Replacements in a minibinder against a Pseudanabaena 2OG-Fe(II) oxygenase

Target, the Pseudanabaena 2OG-Fe(II) oxygenase or possibly one domain of it: MNNTIDVLQSISILPYKSPRKETVRCYARRFNCFPVDELTQLAQKILDSPYLGTSQLSDGFASTQGFSVIFRKEGIPTVIEHFPELSTYLNTALKSLCNAFYLNILILTEGSCVTEHIDCSICEYFQELVSPRLVSVLYVQVPEDMQGGQLVLSLDSEEIAIIKPQENMLLHFLGSLTHRVQSVQASQPRISIVCEQYHLEEEWLVQVPLFAIKSGAL

Starting binder: MEFEVRLTESPEFGLVYLTVRMRGKNLAPFAEKVKKALEEELADAIDNGASDEKIEEIIENLEFIEDLIEDARENPDKKYELTLIYRK

Computed backbone of the complex, before any changes:
């Protein structure tokens, strides 16, 4: 029986309910998303990848390492064929209503950060500014000694959330949110998969590769 | 614990947070209620002649909640946290 809704109704009368019906934004997290050994294998495959290099994303990613996989929904089988280690992630994180994806492997090391931005990576293909419908972040490896590395979400220059990375956590947030990653202090890499998920009109969708790999720079 | 509900305020951000932690089987019907509240918010905004920007903001929130409902139904035993953010 669904008692959660009844309980929430009974306790949610207090101050935010009073004159306010205005929701600013929301985000959601899912914990312990992968079996631990699958997550460990995924981390190892990422660290051993021949595609790693300096991130080829916007200048705000200049201190990060990684690579990108760009694909349309129909390209998912091809992504799985090339990256079987991503199969569980793709089945877990991708939304059925989205039709184009810009998946980023993102590695931060000592001193790395990501400066404030709105994701728009797929727009390189068609010269139109389009925000993702949502952004999905899996924290593949979070060193126990790590300091910093929080994801800061902003709307209209106002910081609305500070989210601490947790290993094996899947985070979803609206793609229209501005965000940054605070500087990392850690002895081992912080590894995440950051997928920009889009719903593109056909005019733009046909300009996105069915499948492409964009290696990091040497 | 089957679920957890927290209401917190952030003086630094000028915001109010409603956070729920529950498994997907419970989150889906809760998120359906959030969706209904957002649909009412949208209807009120349209009826009161709100700006296109305001209407689009509500639609974005609705779309996020709709995606979450689908996700939670497909993962009934997974533990979720949903945070709803309101302006003071």
């Amino acid at each position: 029986m669904n008692n959660t809704i009844d309980v929430l109704q009974s306790i949610s009368i207090l101050p935010y309910k009073s004159p306010r019906k205005e929701t600013v934004r929301c985000y959601a997290r899912r914990f312990n998303c992968f079996p631990v050994d699958e997550l460990t294998q995924l981390a190892q495959k990422i660290l051993d990848s021949p595609y790693l290099g300096t991130s080829q994303l916007s200048d705000g990613f200049a201190s990060t390492q990684g690579f990108s996989v760009i694909f349309r929904k129909e390209g998912i089988p091809t992504v799985i064929e090339h990256f079987p280690e991503l199969s569980t992630y793709l089945n877990t994180a991708l939304k059925s209503l989205c039709n184009a994806f810009y998946l980023n492997i993102l590695i931060l090391t000592e001193g790395s950060c990501v400066t404030e931005h709105i994701d728009c990576s797929i727009c390189e293909y068609f010269q139109e500014l389009v925000s993702p419908r949502l952004v999905s972040v899996l924290y593949v490896q979070v060193p126990e000694d790590m300091q910093g590395g929080q994801l800061v979400l902003s709307l209209d220059s106002e910081e609305i959330a500070i989210i601490k990375p947790q290993e094996n956590m899947l985070l979803h947030f609206l793609g229209s949110l501005t965000h940054r990653v605070q500087s990392v202090q850690a002895s081992q890499p912080r590894i995440s998969i950051v997928c920009e998920q889009y719903h593109l009109e056909e005019e733009w969708l046909v300009q996105v590769p069915l499948f492409a790999i964009k290696s990091g720079a040497l | 614990m089957e679920f957890e509900v927290r209401l917190t305020e952030s003086p630094e951000f000028g915001l109010v947070y409603l956070t729920v932690r529950m498994r997907g089987k419970n989150l889906a019907p809760f998120a359906e209620k959030v969706k209904k509240a957002l649909e009412e918010e949208l209807a009120d905004a349209i009826d009161n002649g709100a700006s296109d920007e305001k209407i689009e903001e509500i639609i974005e929130n609705l779309e996020f909640i709709e995606d979450l409902i689908e996700d939670a139904r497909e993962n009934p035993d997974k533990k979720y946290e949903l945070t709803l953010i309101y302006r003071k």

Every structure and every verdict on binding here is a computed prediction, not a measurement.

Mutant 1. Lys33Glu reverses a charge in the binder's first helix, where the lysine has no steady contact with the target. Predicted binding is enhanced, and this mutant becomes the incumbent. Glu33 only grazes target Gln9 and Tyr16, while binder Phe3 gains packing against target Thr4 and Leu8, and binder Leu18 against target Pro15. The benefit may come from a better seating of the surrounding surface, since the glutamate's own contacts explain little.

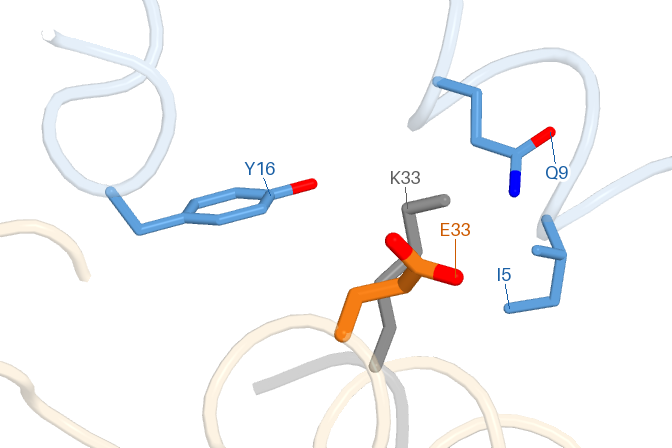
Lys33Glu beside target Ile5, Gln9 and Tyr16, with the old side chain in gray, the new one in orange and target residues in blue. Only one of the repeated predictions is pictured each time, with dashes for its possible hydrogen bonds; a bond that most other predictions lack is treated as absent in the text.

Mutant 2. Tyr86Arg falls in the binder's third strand, where the tyrosine rests against target Pro15, Tyr16 and Thr23. The mutant is predicted to bind far worse than the incumbent. Arg86 packs against target Glu22 instead, and binder Leu7 and Leu18 both lose their hold on target Pro15. A flexible, charged chain is probably a poor substitute for a flat ring on this largely nonpolar patch.

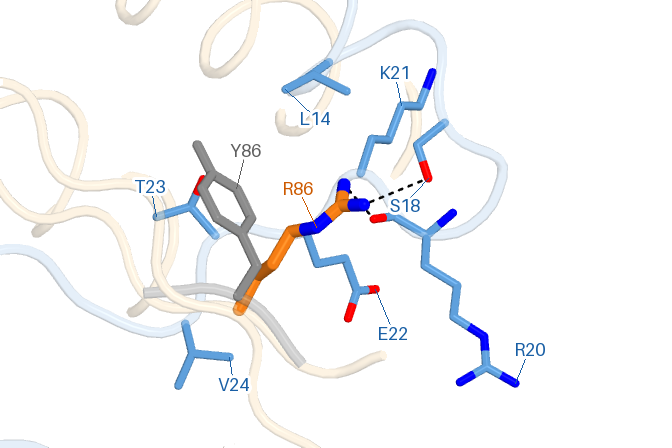
Tyr86Arg with target Leu14, Ser18 and the stretch from Arg20 to Val24.

Mutant 3. Val16Asn + Glu33Lys changes a second-strand valine that brushes target Pro15 and restores the lysine in place of the glutamate near target Gln9 and Tyr16. Binding drops sharply, per the model. Neither new residue keeps a steady target contact, and binder Leu7 and Leu18 again come away from target Pro15. Undoing the earlier gain presumably costs something, and asparagine suits a strand less well than valine, but the two replacements arrive together and their shares are uncertain.

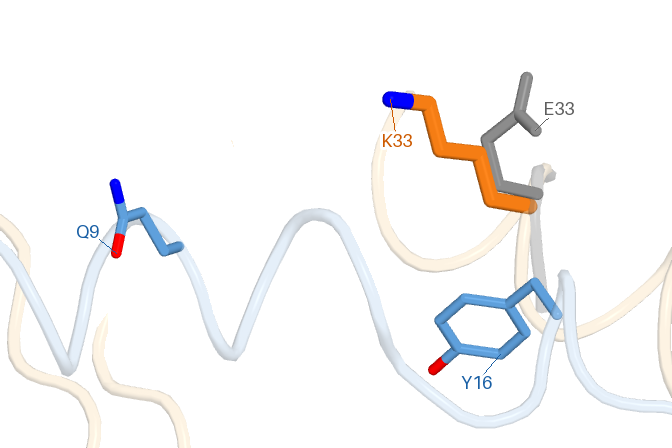
Glu33Lys near target Gln9 and Tyr16.

Mutant 4. Tyr86Glu puts an acid in place of the ring that lies on target Pro15, Tyr16 and Thr23. The binder is expected to show a large loss in affinity relative to the incumbent. No reliable bound arrangement emerges, so the glutamate's contacts cannot be read. With both charges faring badly here, the likeliest common cause is the loss of the aromatic packing surface.

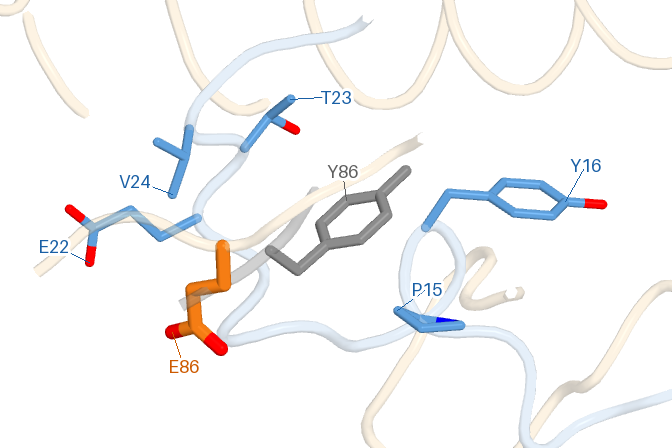
Tyr86Glu laid onto the earlier design's pose, with target Pro15, Tyr16, Glu22, Thr23 and Val24.

Mutant 5. Leu84Trp enlarges a third-strand residue that packs against target Cys26. Introduced into the incumbent, it produces a loss in predicted binding. Trp84 keeps that contact, reaches target Tyr16 and forms a hydrogen bond with target Thr23. However, binder Phe3 loses target Thr4 and Leu8, and binder Leu18 loses target Leu14. The bulky ring may earn its local contacts by pushing neighboring parts of the interface apart.

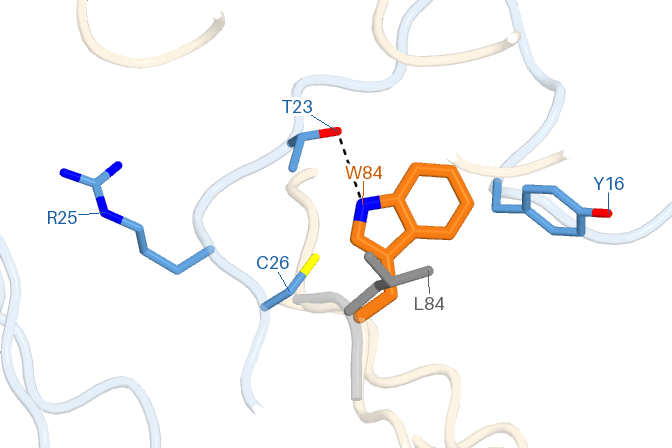
Leu84Trp among target Tyr16, Thr23, Arg25 and Cys26.

Mutant 6. Next is Ile85Ser, at a third-strand position whose backbone pairs with target Val24 and Arg25 and whose side chain packs against those two, Tyr27 and Ile160. Computed binding is greatly diminished. Ser85 preserves the backbone pairing and adds a hydrogen bond to the backbone of target Arg25, but all of the isoleucine's packing is gone. Strand pairing alone seems insufficient without a nonpolar side chain to fill the space beside it.

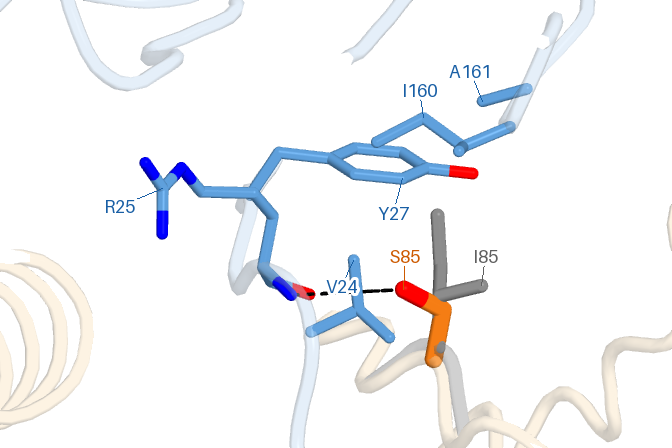
Ile85Ser with target Val24, Arg25, Tyr27, Ile160 and Ala161.

Mutant 7. Glu81Arg reverses a charge earlier in the same strand. The glutamate pairs through its backbone with target Arg29, forms a salt bridge with that arginine, and packs against both it and target Phe31. The predicted interaction is much weaker than the incumbent's. The model cannot place the mutant on the target with confidence. A plausible reason is that an attraction to target Arg29 becomes a repulsion, at a spot where binder Arg21 already brings positive charge close.

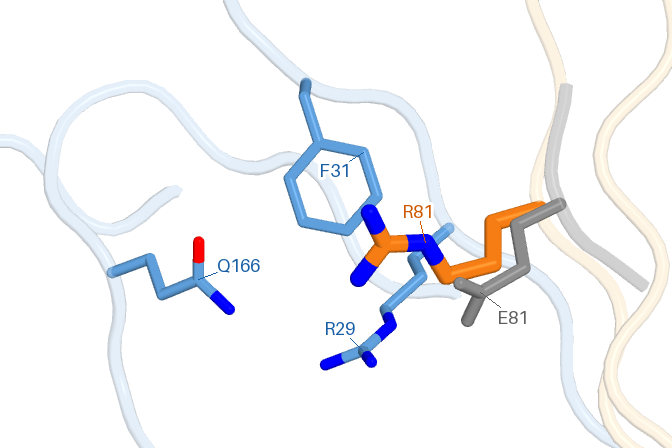
Glu81Arg laid onto the earlier design's pose, with target Arg29, Phe31 and Gln166.

Mutant 8. Glu33Tyr + Phe64Thr alters two helices. Binder Glu33 lightly touches target Gln9 and Tyr16, while Phe64, in the second helix, sits against target Cys26, Tyr27, Ala28, His172, Phe173 and Leu174. Modelled binding falls steeply. Again there is no trustworthy complex to inspect. Threonine is too small to cover the strand surface that the phenylalanine does, which makes it the natural suspect, although the tyrosine's contribution cannot be separated out.

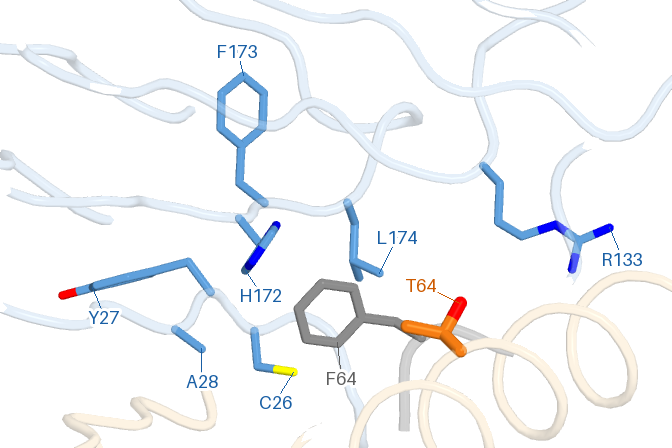
Phe64Thr against target Cys26, Tyr27, Ala28, Arg133, His172, Phe173 and Leu174.

Mutant 9. Phe13Asn + Glu63Gly changes a loop residue that packs against target Glu159 and a second-helix residue that just reaches target Arg133. The binder is predicted to gain affinity, and the pair is carried forward in the new incumbent. Asn13 makes only glancing contact with target Glu158 and Glu159, and the backbone of Gly63 forms a hydrogen bond with target Arg133. A polar residue may suit that acidic surface better than a ring, and glycine may let the arginine approach the helix. Neither replacement is tested alone, so the credit belongs to the pair.

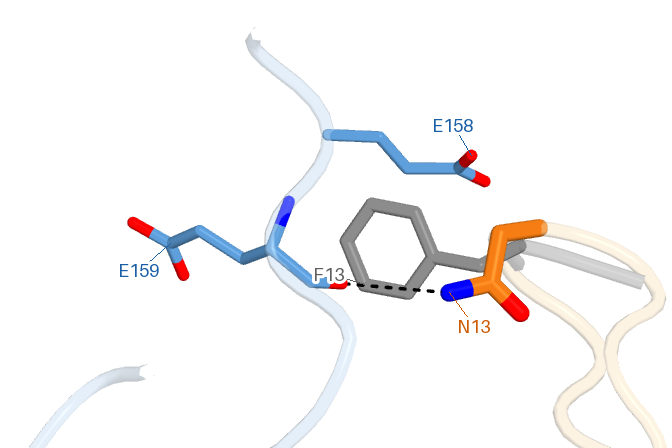
Phe13Asn beside target Glu158 and Glu159.

Mutant 10. Tyr80Phe removes the hydroxyl from a third-strand ring that lies against target Arg30. It produces a gain in computed binding, and this mutant takes over as the incumbent. Phe80 packs against the same arginine, while binder Val34 picks up target Tyr16 and binder Tyr86 loses target Lys21. The ring appears to be all that this contact needs, though the contacts do not show why dropping the hydroxyl helps.

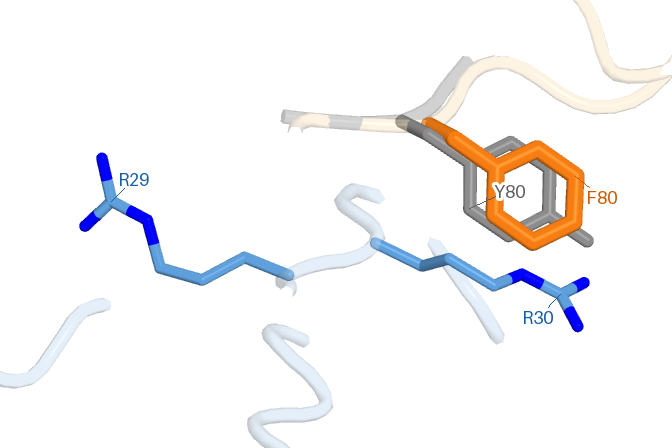
Tyr80Phe with target Arg29 and Arg30.

Mutant 11. Asp71Glu lengthens a second-helix acid that forms a salt bridge with target Lys95. Predicted binding is diminished. Glu71 keeps the bridge, adds another to target Arg30 and forms a hydrogen bond with target His172, while binder Lys78 moves off Arg30. These extra polar contacts do not account for the decline. Possibly the longer chain costs more to hold in place, or disturbs the packing around the arginine.

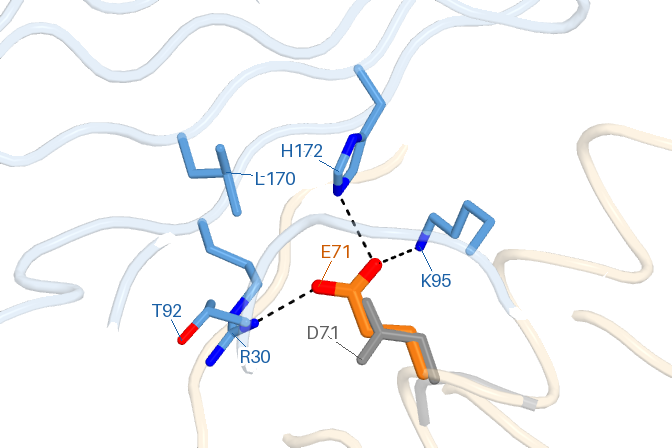
Asp71Glu among target Arg30, Thr92, Lys95, Leu170 and His172.

Mutant 12. Gly63Glu + Tyr86Phe restores the glutamate where the glycine backbone bonds to target Arg133, and takes the hydroxyl off the ring on target Pro15, Tyr16 and Thr23. The mutant is predicted to bind less well than the incumbent. Glu63 packs against target Arg133 without the backbone bond, and Phe86 keeps all of the tyrosine's partners. Binder Phe30 and Val34 lose target Tyr16. The result fits a preference for glycine at 63, as does mutant 9, but a second replacement clouds both comparisons and the hydroxyl could matter too.

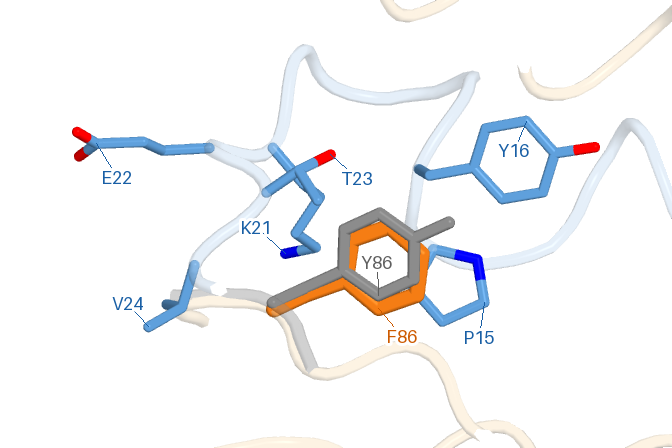
Tyr86Phe with target Pro15, Tyr16 and the stretch from Lys21 to Val24.

Mutant 13. Lys54Leu replaces a second-helix lysine that packs against target Glu22 and forms a salt bridge with it. Binding drops, according to the model. Leu54 only skims target Arg20 and Thr23, and several binder contacts with target Pro15 and Tyr16 disappear. The leucine most likely gives up a useful charge pair without finding a nonpolar surface in exchange.

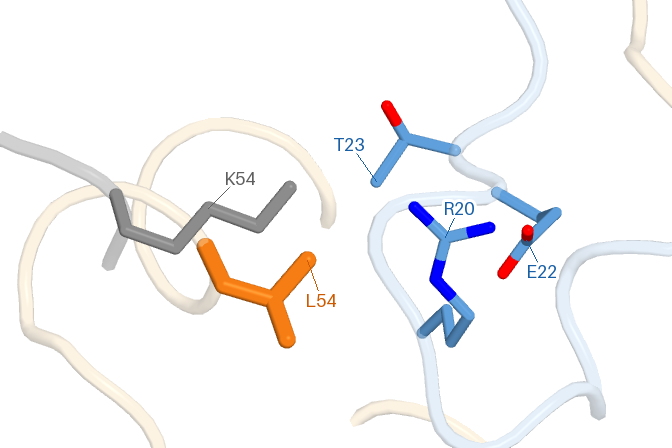
Lys54Leu near target Arg20, Glu22 and Thr23.

Mutant 14. Lys25Asn changes a first-helix residue with no steady target contact. The binder is expected to have about the same affinity as the incumbent, which stays in place. Asn25 does not engage the target either, so the position probably has little say in the interface.

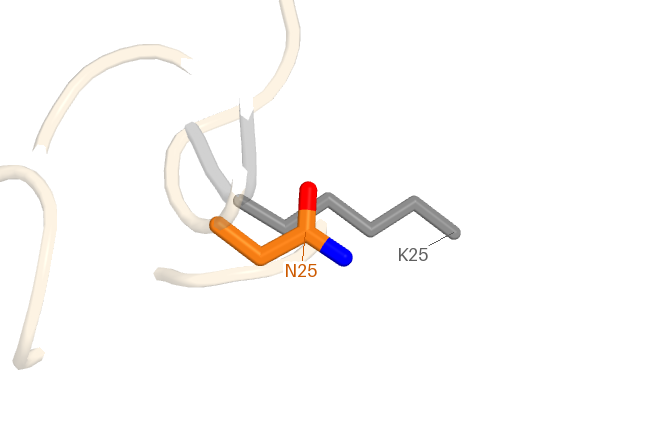
Lys25Asn, with no target residue close enough to be drawn.

Mutant 15. Asn13Lys + Lys78Ala alters two loops. Binder Asn13 grazes target Glu158 and Glu159, and binder Lys78 packs against target Arg30 despite their like charges. Together the replacements produce no net change in predicted binding, and neither is kept. Lys13 forms a hydrogen bond with the backbone of target Glu159, while Ala78 sheds the repulsion and most of the contact with target Arg30. Both positions may be tolerant, or small gains and losses may cancel.

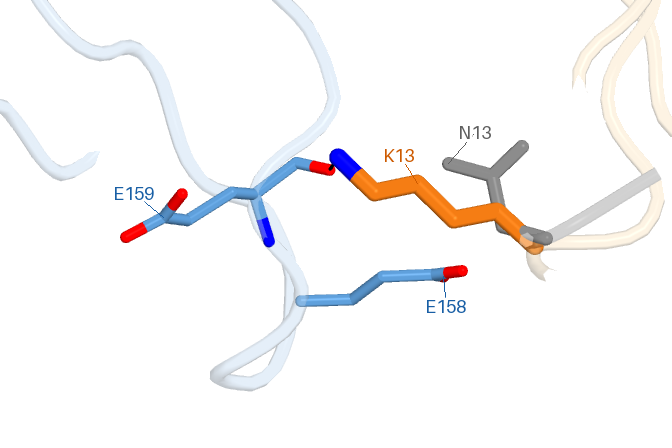
Asn13Lys beside target Glu158 and Glu159.

Mutant 16. The replacement here is Asp67Ala, at a second-helix acid that packs against target Lys95 and forms a salt bridge with target Arg133. Modelled binding is reduced. Ala67 still touches the lysine but cannot make the bridge, and binder Glu41 and Glu57 lose contacts with target Thr23 and Arg25, respectively. The negative charge appears useful between these two basic target residues.

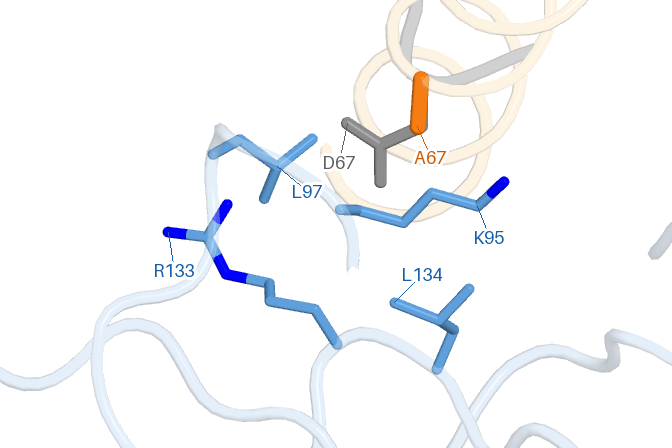
Asp67Ala with target Lys95, Leu97, Arg133 and Leu134.

Mutant 17. Glu57Gln neutralizes a second-helix residue that packs against target Arg25, bonds to it through the backbone, and lies near the like-charged target Glu22 and Asp156. Predicted binding is about equal to that of the incumbent, which is retained. Gln57 keeps both contacts with the arginine and avoids the repulsion, while binder Leu7 loses target Pro15 and binder Phe30 and Val34 lose target Tyr16. With acids and a base both nearby, the charge may help about as much as it hurts.

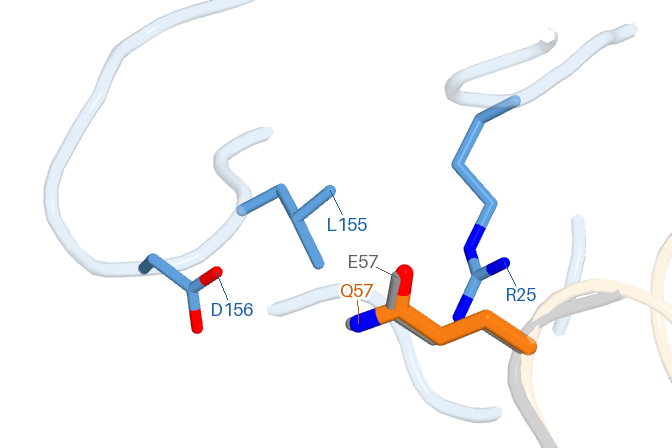
Glu57Gln with target Arg25, Leu155 and Asp156.

The best design overall is mutant 10, which carries Phe13Asn + Lys33Glu + Glu63Gly + Tyr80Phe. It is predicted to bind far better than the starting design, with a confidently modelled interface.

Final binder: MEFEVRLTESPENGLVYLTVRMRGKNLAPFAEEVKKALEEELADAIDNGASDEKIEEIIENLGFIEDLIEDARENPDKKFELTLIYRK

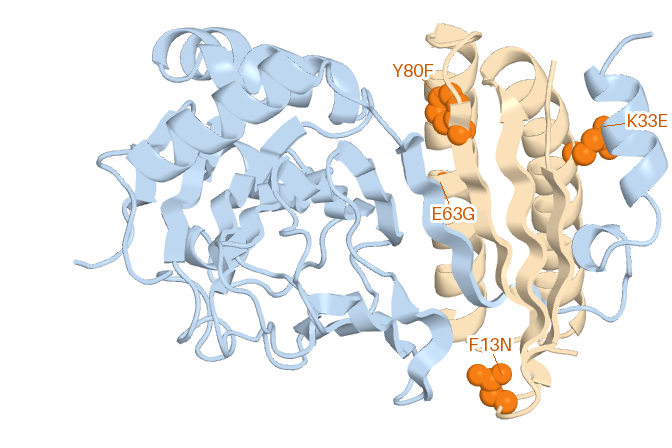
The whole final complex, with the target in pale blue, the binder in pale orange and the side chains that differ from the start as orange spheres.

The predictions favor a binder whose third strand pairs, through positions 81, 83, 85 and 87, with the target strand running from Glu22 to Arg29. Along it they favor an acid at 81 facing target Arg29, a branched nonpolar residue at 85 against target Tyr27 and Ile160, and an aromatic ring at 86 on target Pro15 and Tyr16. Phenylalanine is preferred to tyrosine at 80, and leucine to tryptophan at 84.

In the second helix, the modelled interface rests on a broad ring at 64, though this is only changed in combination, and on complementary charges: lysine at 54 for target Glu22, and aspartates at 67 and 71 for target Arg133 and Lys95. Glutamate is favored over lysine at binder position 33, and in the final complex it packs against target Leu8 and forms a salt bridge with target Lys17. Asn13 and Gly63 are supported as a pair, while binder positions 25 and 57 tolerate the neutral amides tried.

The predictions argue against a charge at 86, a small polar residue at 85, a positive charge at 81, and removing the salt bridges at 54 or 67. They also caution against enlarging a side chain just to add contacts, since at both 71 and 84 the larger residue touches more of the target yet is predicted to bind less well.